# Nanobody design against a GCR1-like domain protein from Chaetomiaceae

Target, a transcription activator GCR1-like domain-containing protein: MTVAQQGPPQIRFPRTLRTVGDLYRLWRHGFAMMPSIDELEKRWGSRWRLRDERQLFSMRKVVIDEVVRLACARGWPEEDAVHELEKRRAEGGNLSLNALAKQLKAAQKS

Starting nanobody: DVQLVESGGGLVQAGGSLRLSCAASGFTFSDYVMYWGRQAPGKGREWVSGIFPSGSLTAYASSVKGRFTISRDNAKNTLYLQMNNLKPEDTALYYCVKDREPGYSRPPNYLPNLYWGQGTQVTVSS

Predicted starting complex, target first:
């Protein structure tokens, strides 16, 4: 019944996500009773984000933004970009999503 | 061809345990969210549990939380449901369900439009 809510829901971002694919799936499609991140962002902007999770959200968004950028740059479906970025994460030493995001941010600055 | 073949159902006394299995073929199993659903006699289909492609995120209906555990073995293309402390109200036909990935936002109520197996019967006697 998300349509009837007066204010933003209090939703914790799952911390168990380890792969680009799992993150992407949650971001675009949600899971169980959790709305997709896209839906939350569209309806509430940043107001649904818990204060103590702002950095976590930011680092996850870096990964999603790179999926979109890579897909656009290569003319791929986003799912192919997900698999390519996941390959980089795994072969780069089985990076955490935070570590992958840090590498992606560093590449943007150079 | 997508195939989902459930097994492990049977007759069990209340308080007992069962482990359901679902052998999947015809698609890249490790790319998909998978679900267990069930249908009790005279009732509609009910979502039971779900699990993300890598197994990193799981969810459960409130009626089974703490008693059931969903898991997967991507090397064997197999989905599992460990059911403990079974109750008569758990009696149902249990289905393995494949997410219809990919696409975009989906409402939680699209479950009937997913790919369902043939089911395995679980009967819990008192």

The site centred on the target helix bearing D22, R25 and H29, and on the loops beside it. From the nanobody's CDR2, S54 and S56 hydrogen-bonded to target D22, while F52, L57 and A59 lay against target F31. From CDR3, D99 paired with target R25. Numbering is sequential along each chain and follows no antibody scheme. Every structure and outcome here was computed, and none was measured.

1. S105P replaced a CDR3 serine that grazed target R28 and H29. Predicted affinity was lower, and the candidate had no reliable pose. Proline may have restricted the loop's backbone, since there was little contact to lose.

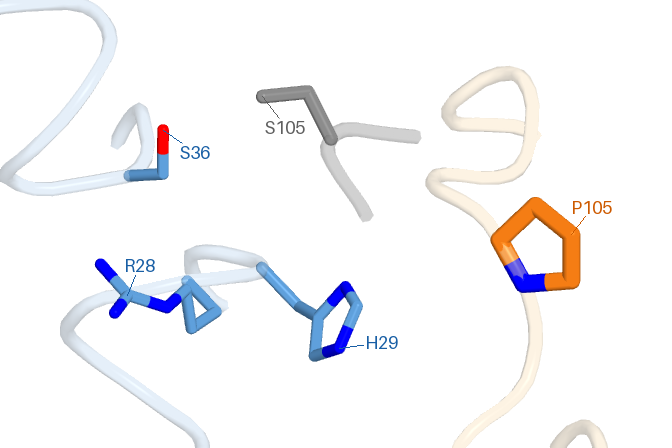
S105P, overlaid on the earlier pose near target R28, H29 and S36, with the old side chain gray, the new one orange and target residues blue. Throughout, dashed lines are the polar contacts of just the one model drawn; the text counts only contacts that most of the models share.

2. S54N changed a CDR2 serine that hydrogen-bonded to target D22 through both backbone and side chain. The candidate came out behind in the prediction, with an uncertain pose. Asparagine can also donate hydrogen bonds, but its extra bulk may have suited this turn less well.

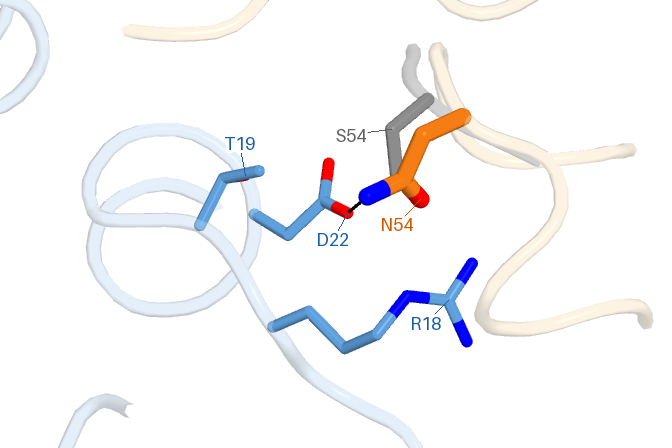
S54N beside target R18, T19 and D22.

3. Y35S removed a CDR1 ring at the edge of target R25 and F31, and D99E lengthened the CDR3 acid paired with R25. Predicted affinity was essentially unchanged. E99 kept the salt bridge, while S35 made no lasting contact. The replacements could have been neutral or have offset each other.

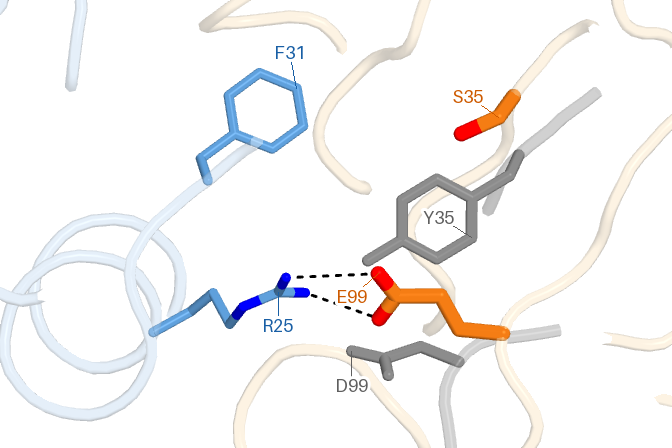
D99E and Y35S with target R25 and F31.

4. I51P and F52L altered neighbouring CDR2 residues. I51 only brushed target F31, whereas F52 packed against target L17, D22, R25, L26 and F31. Predicted affinity was much lower, and no dependable pose emerged. Proline may have distorted the strand entering CDR2, but the loss of the ring could not be judged separately.

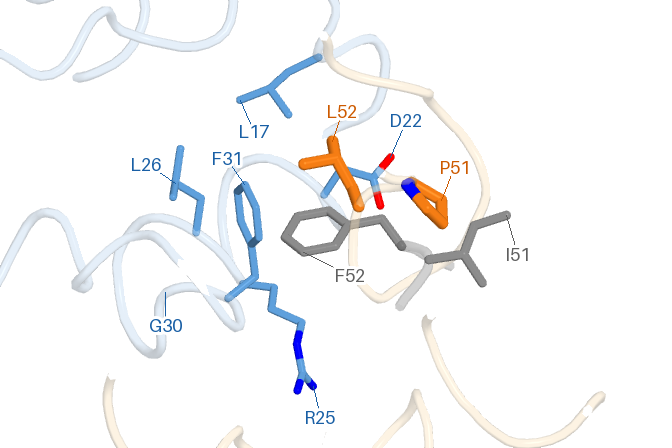
F52L and I51P near target L17, D22, R25, L26 and F31.

5. S54N, at the serine bonded to target D22, was combined with Y104N, at a CDR3 tyrosine lightly touching target H29. The pair fell behind in the prediction and could not be placed with confidence. S54N alone had done likewise, so this said little about Y104.

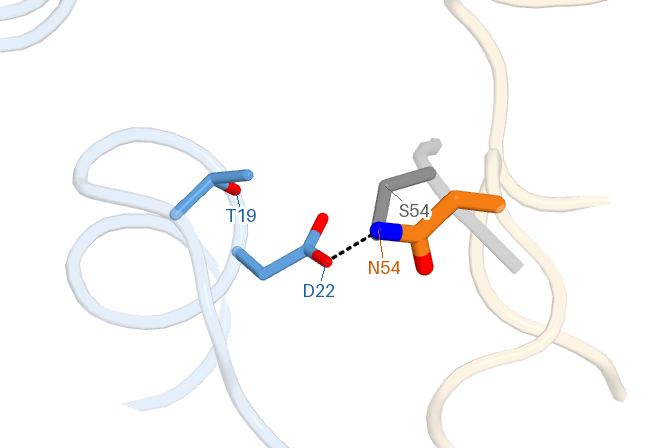
S54N next to target T19 and D22.

6. P53I replaced a CDR2 proline that had only slight contact with target D22. Predicted affinity dropped sharply, and the pose was unresolved. The proline probably helped shape the turn that presented S54 and S56 to D22.

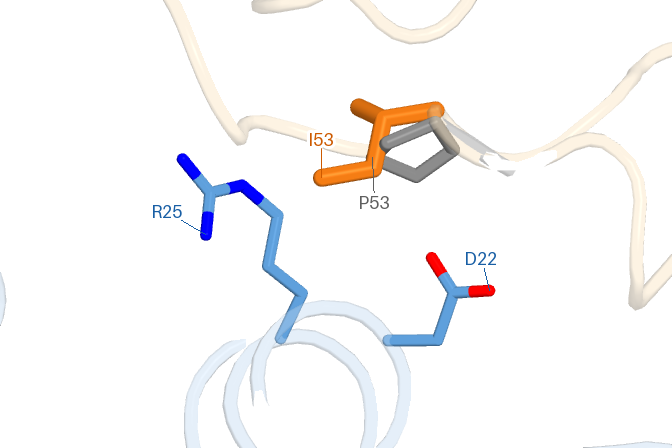
P53I near target D22 and R25.

7. I51L changed the residue brushing target F31, and S56E put an acid in place of a serine hydrogen-bonded to target T16 and D22. The candidate came out far behind in the prediction, without a trustworthy pose. A long side chain may have crowded position 56, although I51L could also have contributed.

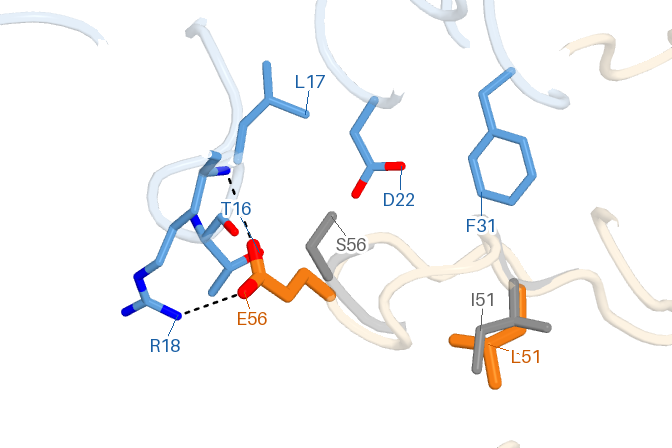
S56E and I51L with target T16, L17, R18, D22 and F31.

8. D99E, on its own, extended the acid that formed a salt bridge with target R25. Predicted affinity was higher, and this became the best design so far. The bridge persisted, though nanobody V33 lost its packing on target F31. Glutamate's longer reach plausibly gave a more comfortable pairing. In hindsight, Y35S appeared to have cancelled this gain in candidate 3.

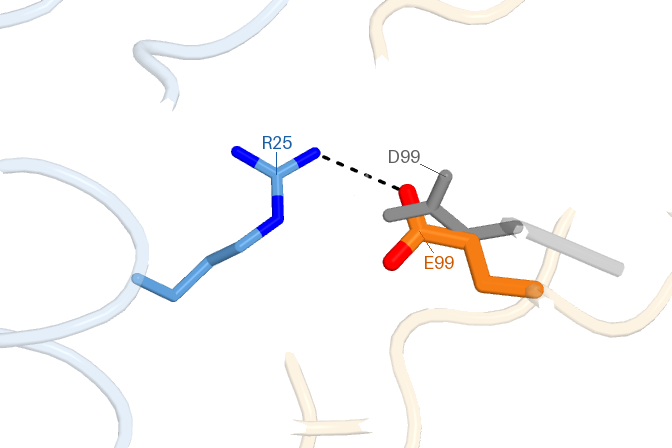
D99E and target R25.

9. S56D and G103D added acids to the design carrying E99. S56 had bonded to target T16 and D22, and the backbone of G103, in CDR3, to target H29. The prediction put this candidate far behind. D56 merely rested against T16, D103 had no stable contact, and nanobody V33 came away from target R25. Hydrogen bonds were lost in both loops, so neither replacement could be blamed alone.

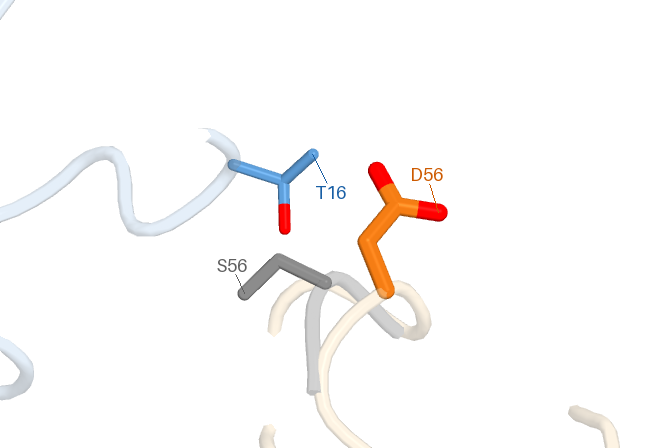
S56D by target T16, with the earlier nanobody overlaid on the new pose.

10. S56K replaced the serine bonded to target T16 and D22, while A59D replaced a CDR2 alanine packed on target F31. Predicted affinity was far lower, with no credible pose. Lysine may have been too long for its position, and a charge against the F31 ring would probably have been costly to bury.

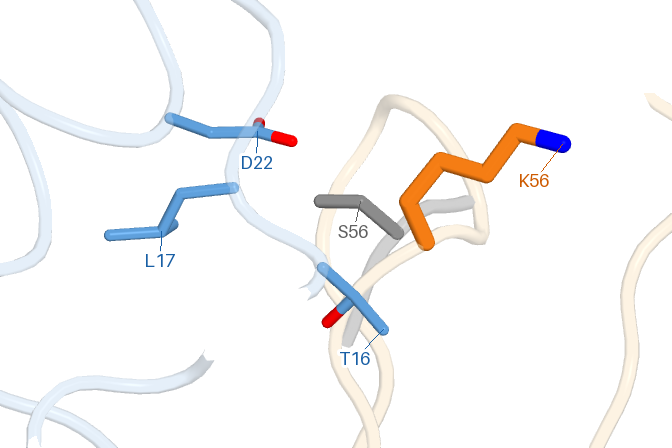
S56K near target T16, L17 and D22.

11. F52W enlarged the ring lying among target L17, D22, R25, L26 and F31, and S54H enlarged the serine bonded to D22. The candidate trailed by a wide margin in the prediction, and its placement was uncertain. Either bulky side chain may have kept CDR2 from settling against the helix.

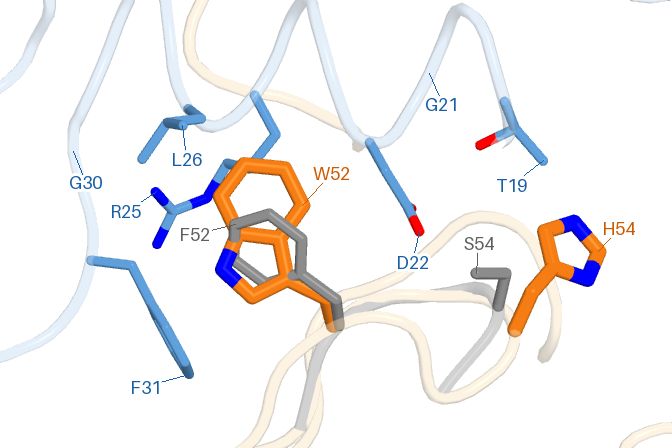
F52W and S54H, overlaid on the earlier pose, with target T19, D22, R25, L26 and F31.

12. V33A trimmed a CDR1 valine packed on target R25, and G103F added a ring where the glycine backbone bonded to target H29. Predicted affinity was lower. A33 only skimmed target F31, and F103 lay against R25. Nanobody Y35 and Y104 gained packing on target F31 and G21, respectively. The new packing apparently did not repay the lost valine contact and hydrogen bond.

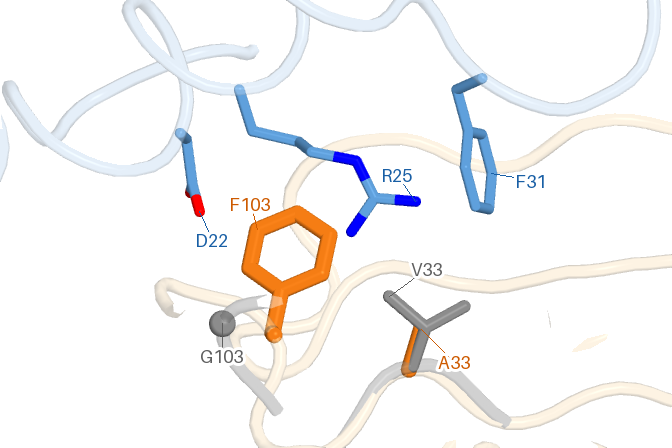
G103F and V33A with target D22, R25 and F31, the earlier nanobody overlaid on the new pose.

13. F52L shrank the residue packed against target L17, D22, R25, L26 and F31, and P107N replaced a CDR3 proline with no persistent target contact. The candidate came out ahead in the prediction and became the best design so far. L52 kept only the packing on D22 and F31, and N107 stayed off the target, so the contacts did not explain the gain. Leucine was at least tolerated, which made I51P the likelier problem in candidate 4.

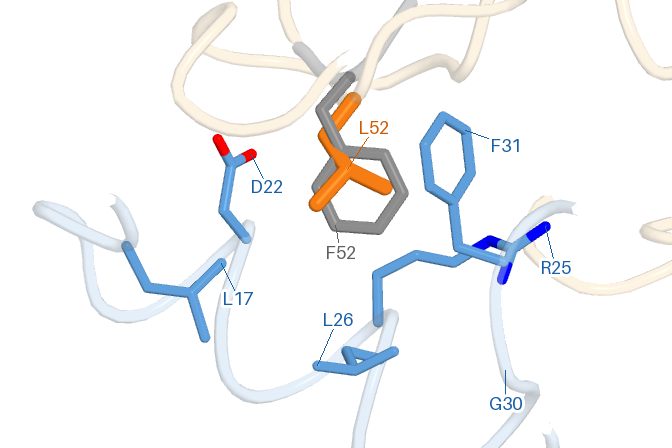
F52L among target L17, D22, R25, L26 and F31.

14. S56D and R106A were made on the design carrying L52, E99 and N107. S56 bonded to target T16 and D22 and packed on L17 and R18, while R106, in CDR3, formed a salt bridge with target E39. Predicted affinity was much higher, making this the best design so far. D56 kept the backbone bonds and added hydrogen bonds to the target's R18 and T19 backbone and T19 side chain. These may have outweighed its closeness to the like-charged D22 and the loss of the nanobody S54 side-chain bond to D22. A106 just touched target M33. Elsewhere in CDR3, the G103 backbone now bonded to target R25, and Y104 gained packing on target G30 and F31. Both loops changed, so credit could not be divided, and candidate 9 had shown that D56 did not guarantee a gain.

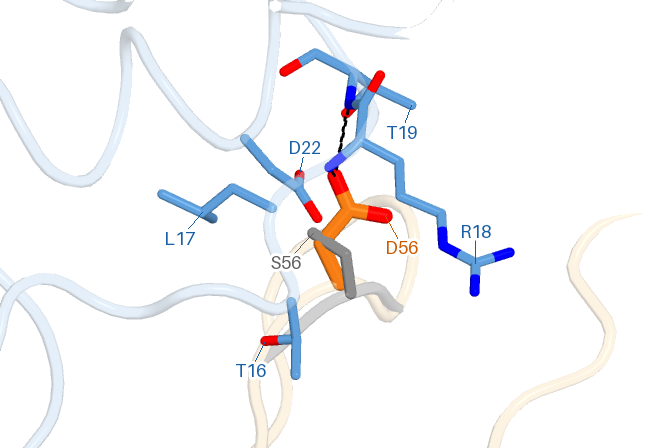
S56D with target T16, L17, R18, T19 and D22.

15. S54N and Y104W were applied to that design. S54 packed on target T19 and bonded to D22 through its backbone. Y104 lay against target G30, F31, M34, P35 and E39, and hydrogen-bonded to E39. Predicted affinity fell steeply, and no firm pose was found. Tryptophan lacks the hydroxyl suited to E39 and may have fitted poorly, but S54N was already a known liability.

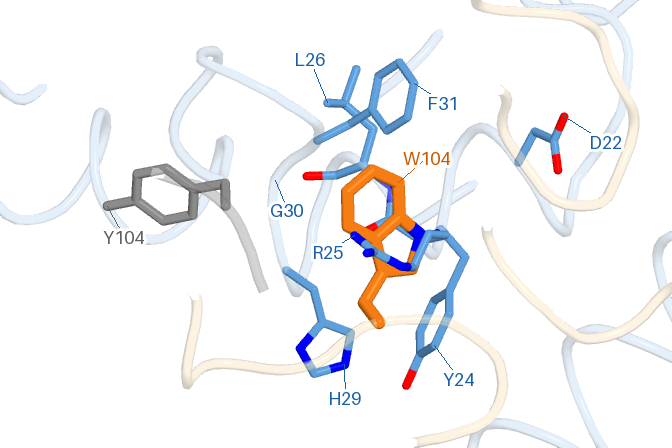
Y104W, overlaid on the earlier pose, near target R25, H29, G30 and F31.

16. L57E replaced a CDR2 leucine packed on target P14 and F31, and G103Y replaced the glycine whose backbone bonded to target R25. This pair landed far behind in the prediction, with an unreliable pose. A charge on that nonpolar patch, a ring crowding CDR3, or both could have been responsible.

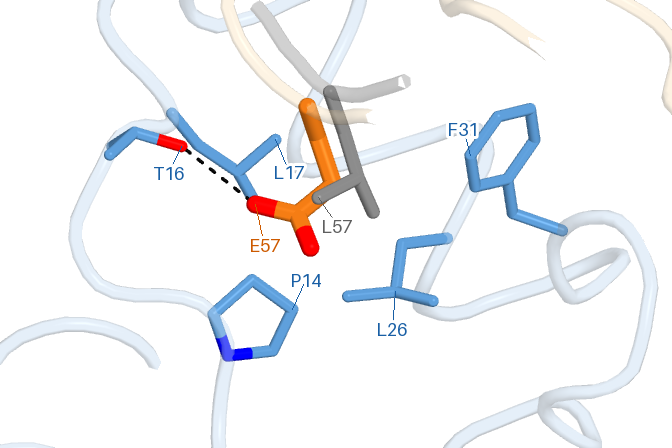
L57E near target P14, L17 and F31.

17. S54N, at the serine against target T19 and D22, was paired with P102F, at a CDR3 proline packed on target H29. Predicted affinity was much lower. N54 kept the backbone bond to D22 and added a side-chain bond, but F102 only grazed target R25 and H29. Nanobody Y104 shifted toward H29 and lost its packing on target F31, M34 and E39. The displaced CDR3 seemed the likelier cause, though neither replacement was isolated here.

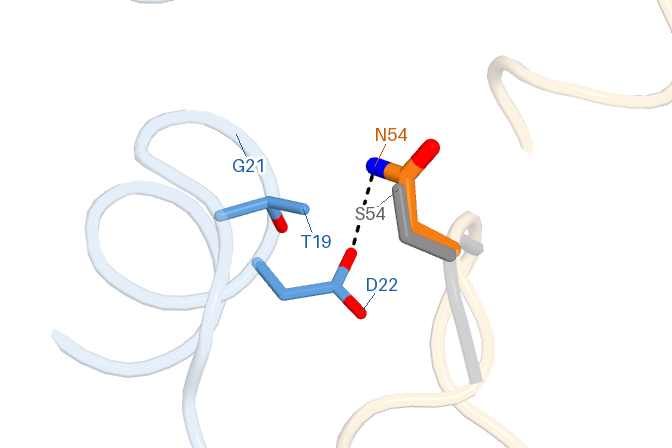
S54N with target T19, G21 and D22.

18. E99D shortened the acid paired with target R25 back to its original length. The candidate finished far behind in the prediction. The salt bridge survived, but CDR3 rearranged. Nanobody P102 left target H29, Y104 left target G30, and the G103 backbone switched from R25 to H29. New bonds from Y104 to R25 and from S105 to H29 evidently did not compensate. The acid's length probably helped set the position of the whole loop.

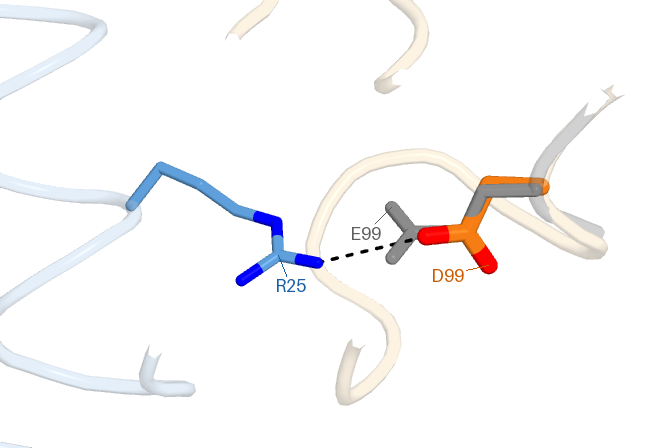
E99D and target R25.

Candidate 14 was the best overall, carrying F52L, S56D, D99E, R106A and P107N. Its predicted affinity was much higher than the starting nanobody's, and its interface was modelled with confidence.

Final nanobody: DVQLVESGGGLVQAGGSLRLSCAASGFTFSDYVMYWGRQAPGKGREWVSGILPSGDLTAYASSVKGRFTISRDNAKNTLYLQMNNLKPEDTALYYCVKEREPGYSANPNYLPNLYWGQGTQVTVSS

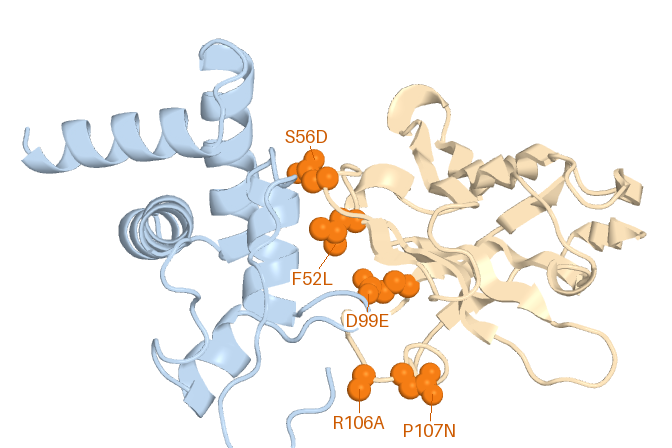
The final complex, with the target pale blue, the nanobody pale orange and side chains that differ from the start as orange spheres.

For this target, the predictions favored a glutamate at nanobody position 99 to pair with target R25, the one preference tested alone in both directions. They also favored a compact CDR2 turn, with P53, S54 and G55 holding the backbone against target D22. In the best design, a short acid at position 56 accepted hydrogen bonds from target R18 and T19.

Around target F31, the favored side chains were nonpolar: nanobody V33, L52, L57 and A59, with framework W47 on neighbouring A32. In CDR3, P102 lay on target H29, G103 bonded to R25, and Y104 supplied a ring for F31, M34 and P35 and a hydroxyl for E39. The S105 backbone bonded to target A32, and P108 packed on M33. A salt bridge from position 106 was dispensable.

The predictions disfavored removing P53, placing proline at 105, using asparagine at 54 and shortening E99. Proline at 51, loss of Y35, long side chains at 56, acids at 57 or 59, and replacement of P102, G103 or Y104 also looked unfavorable, though these were tested only in pairs.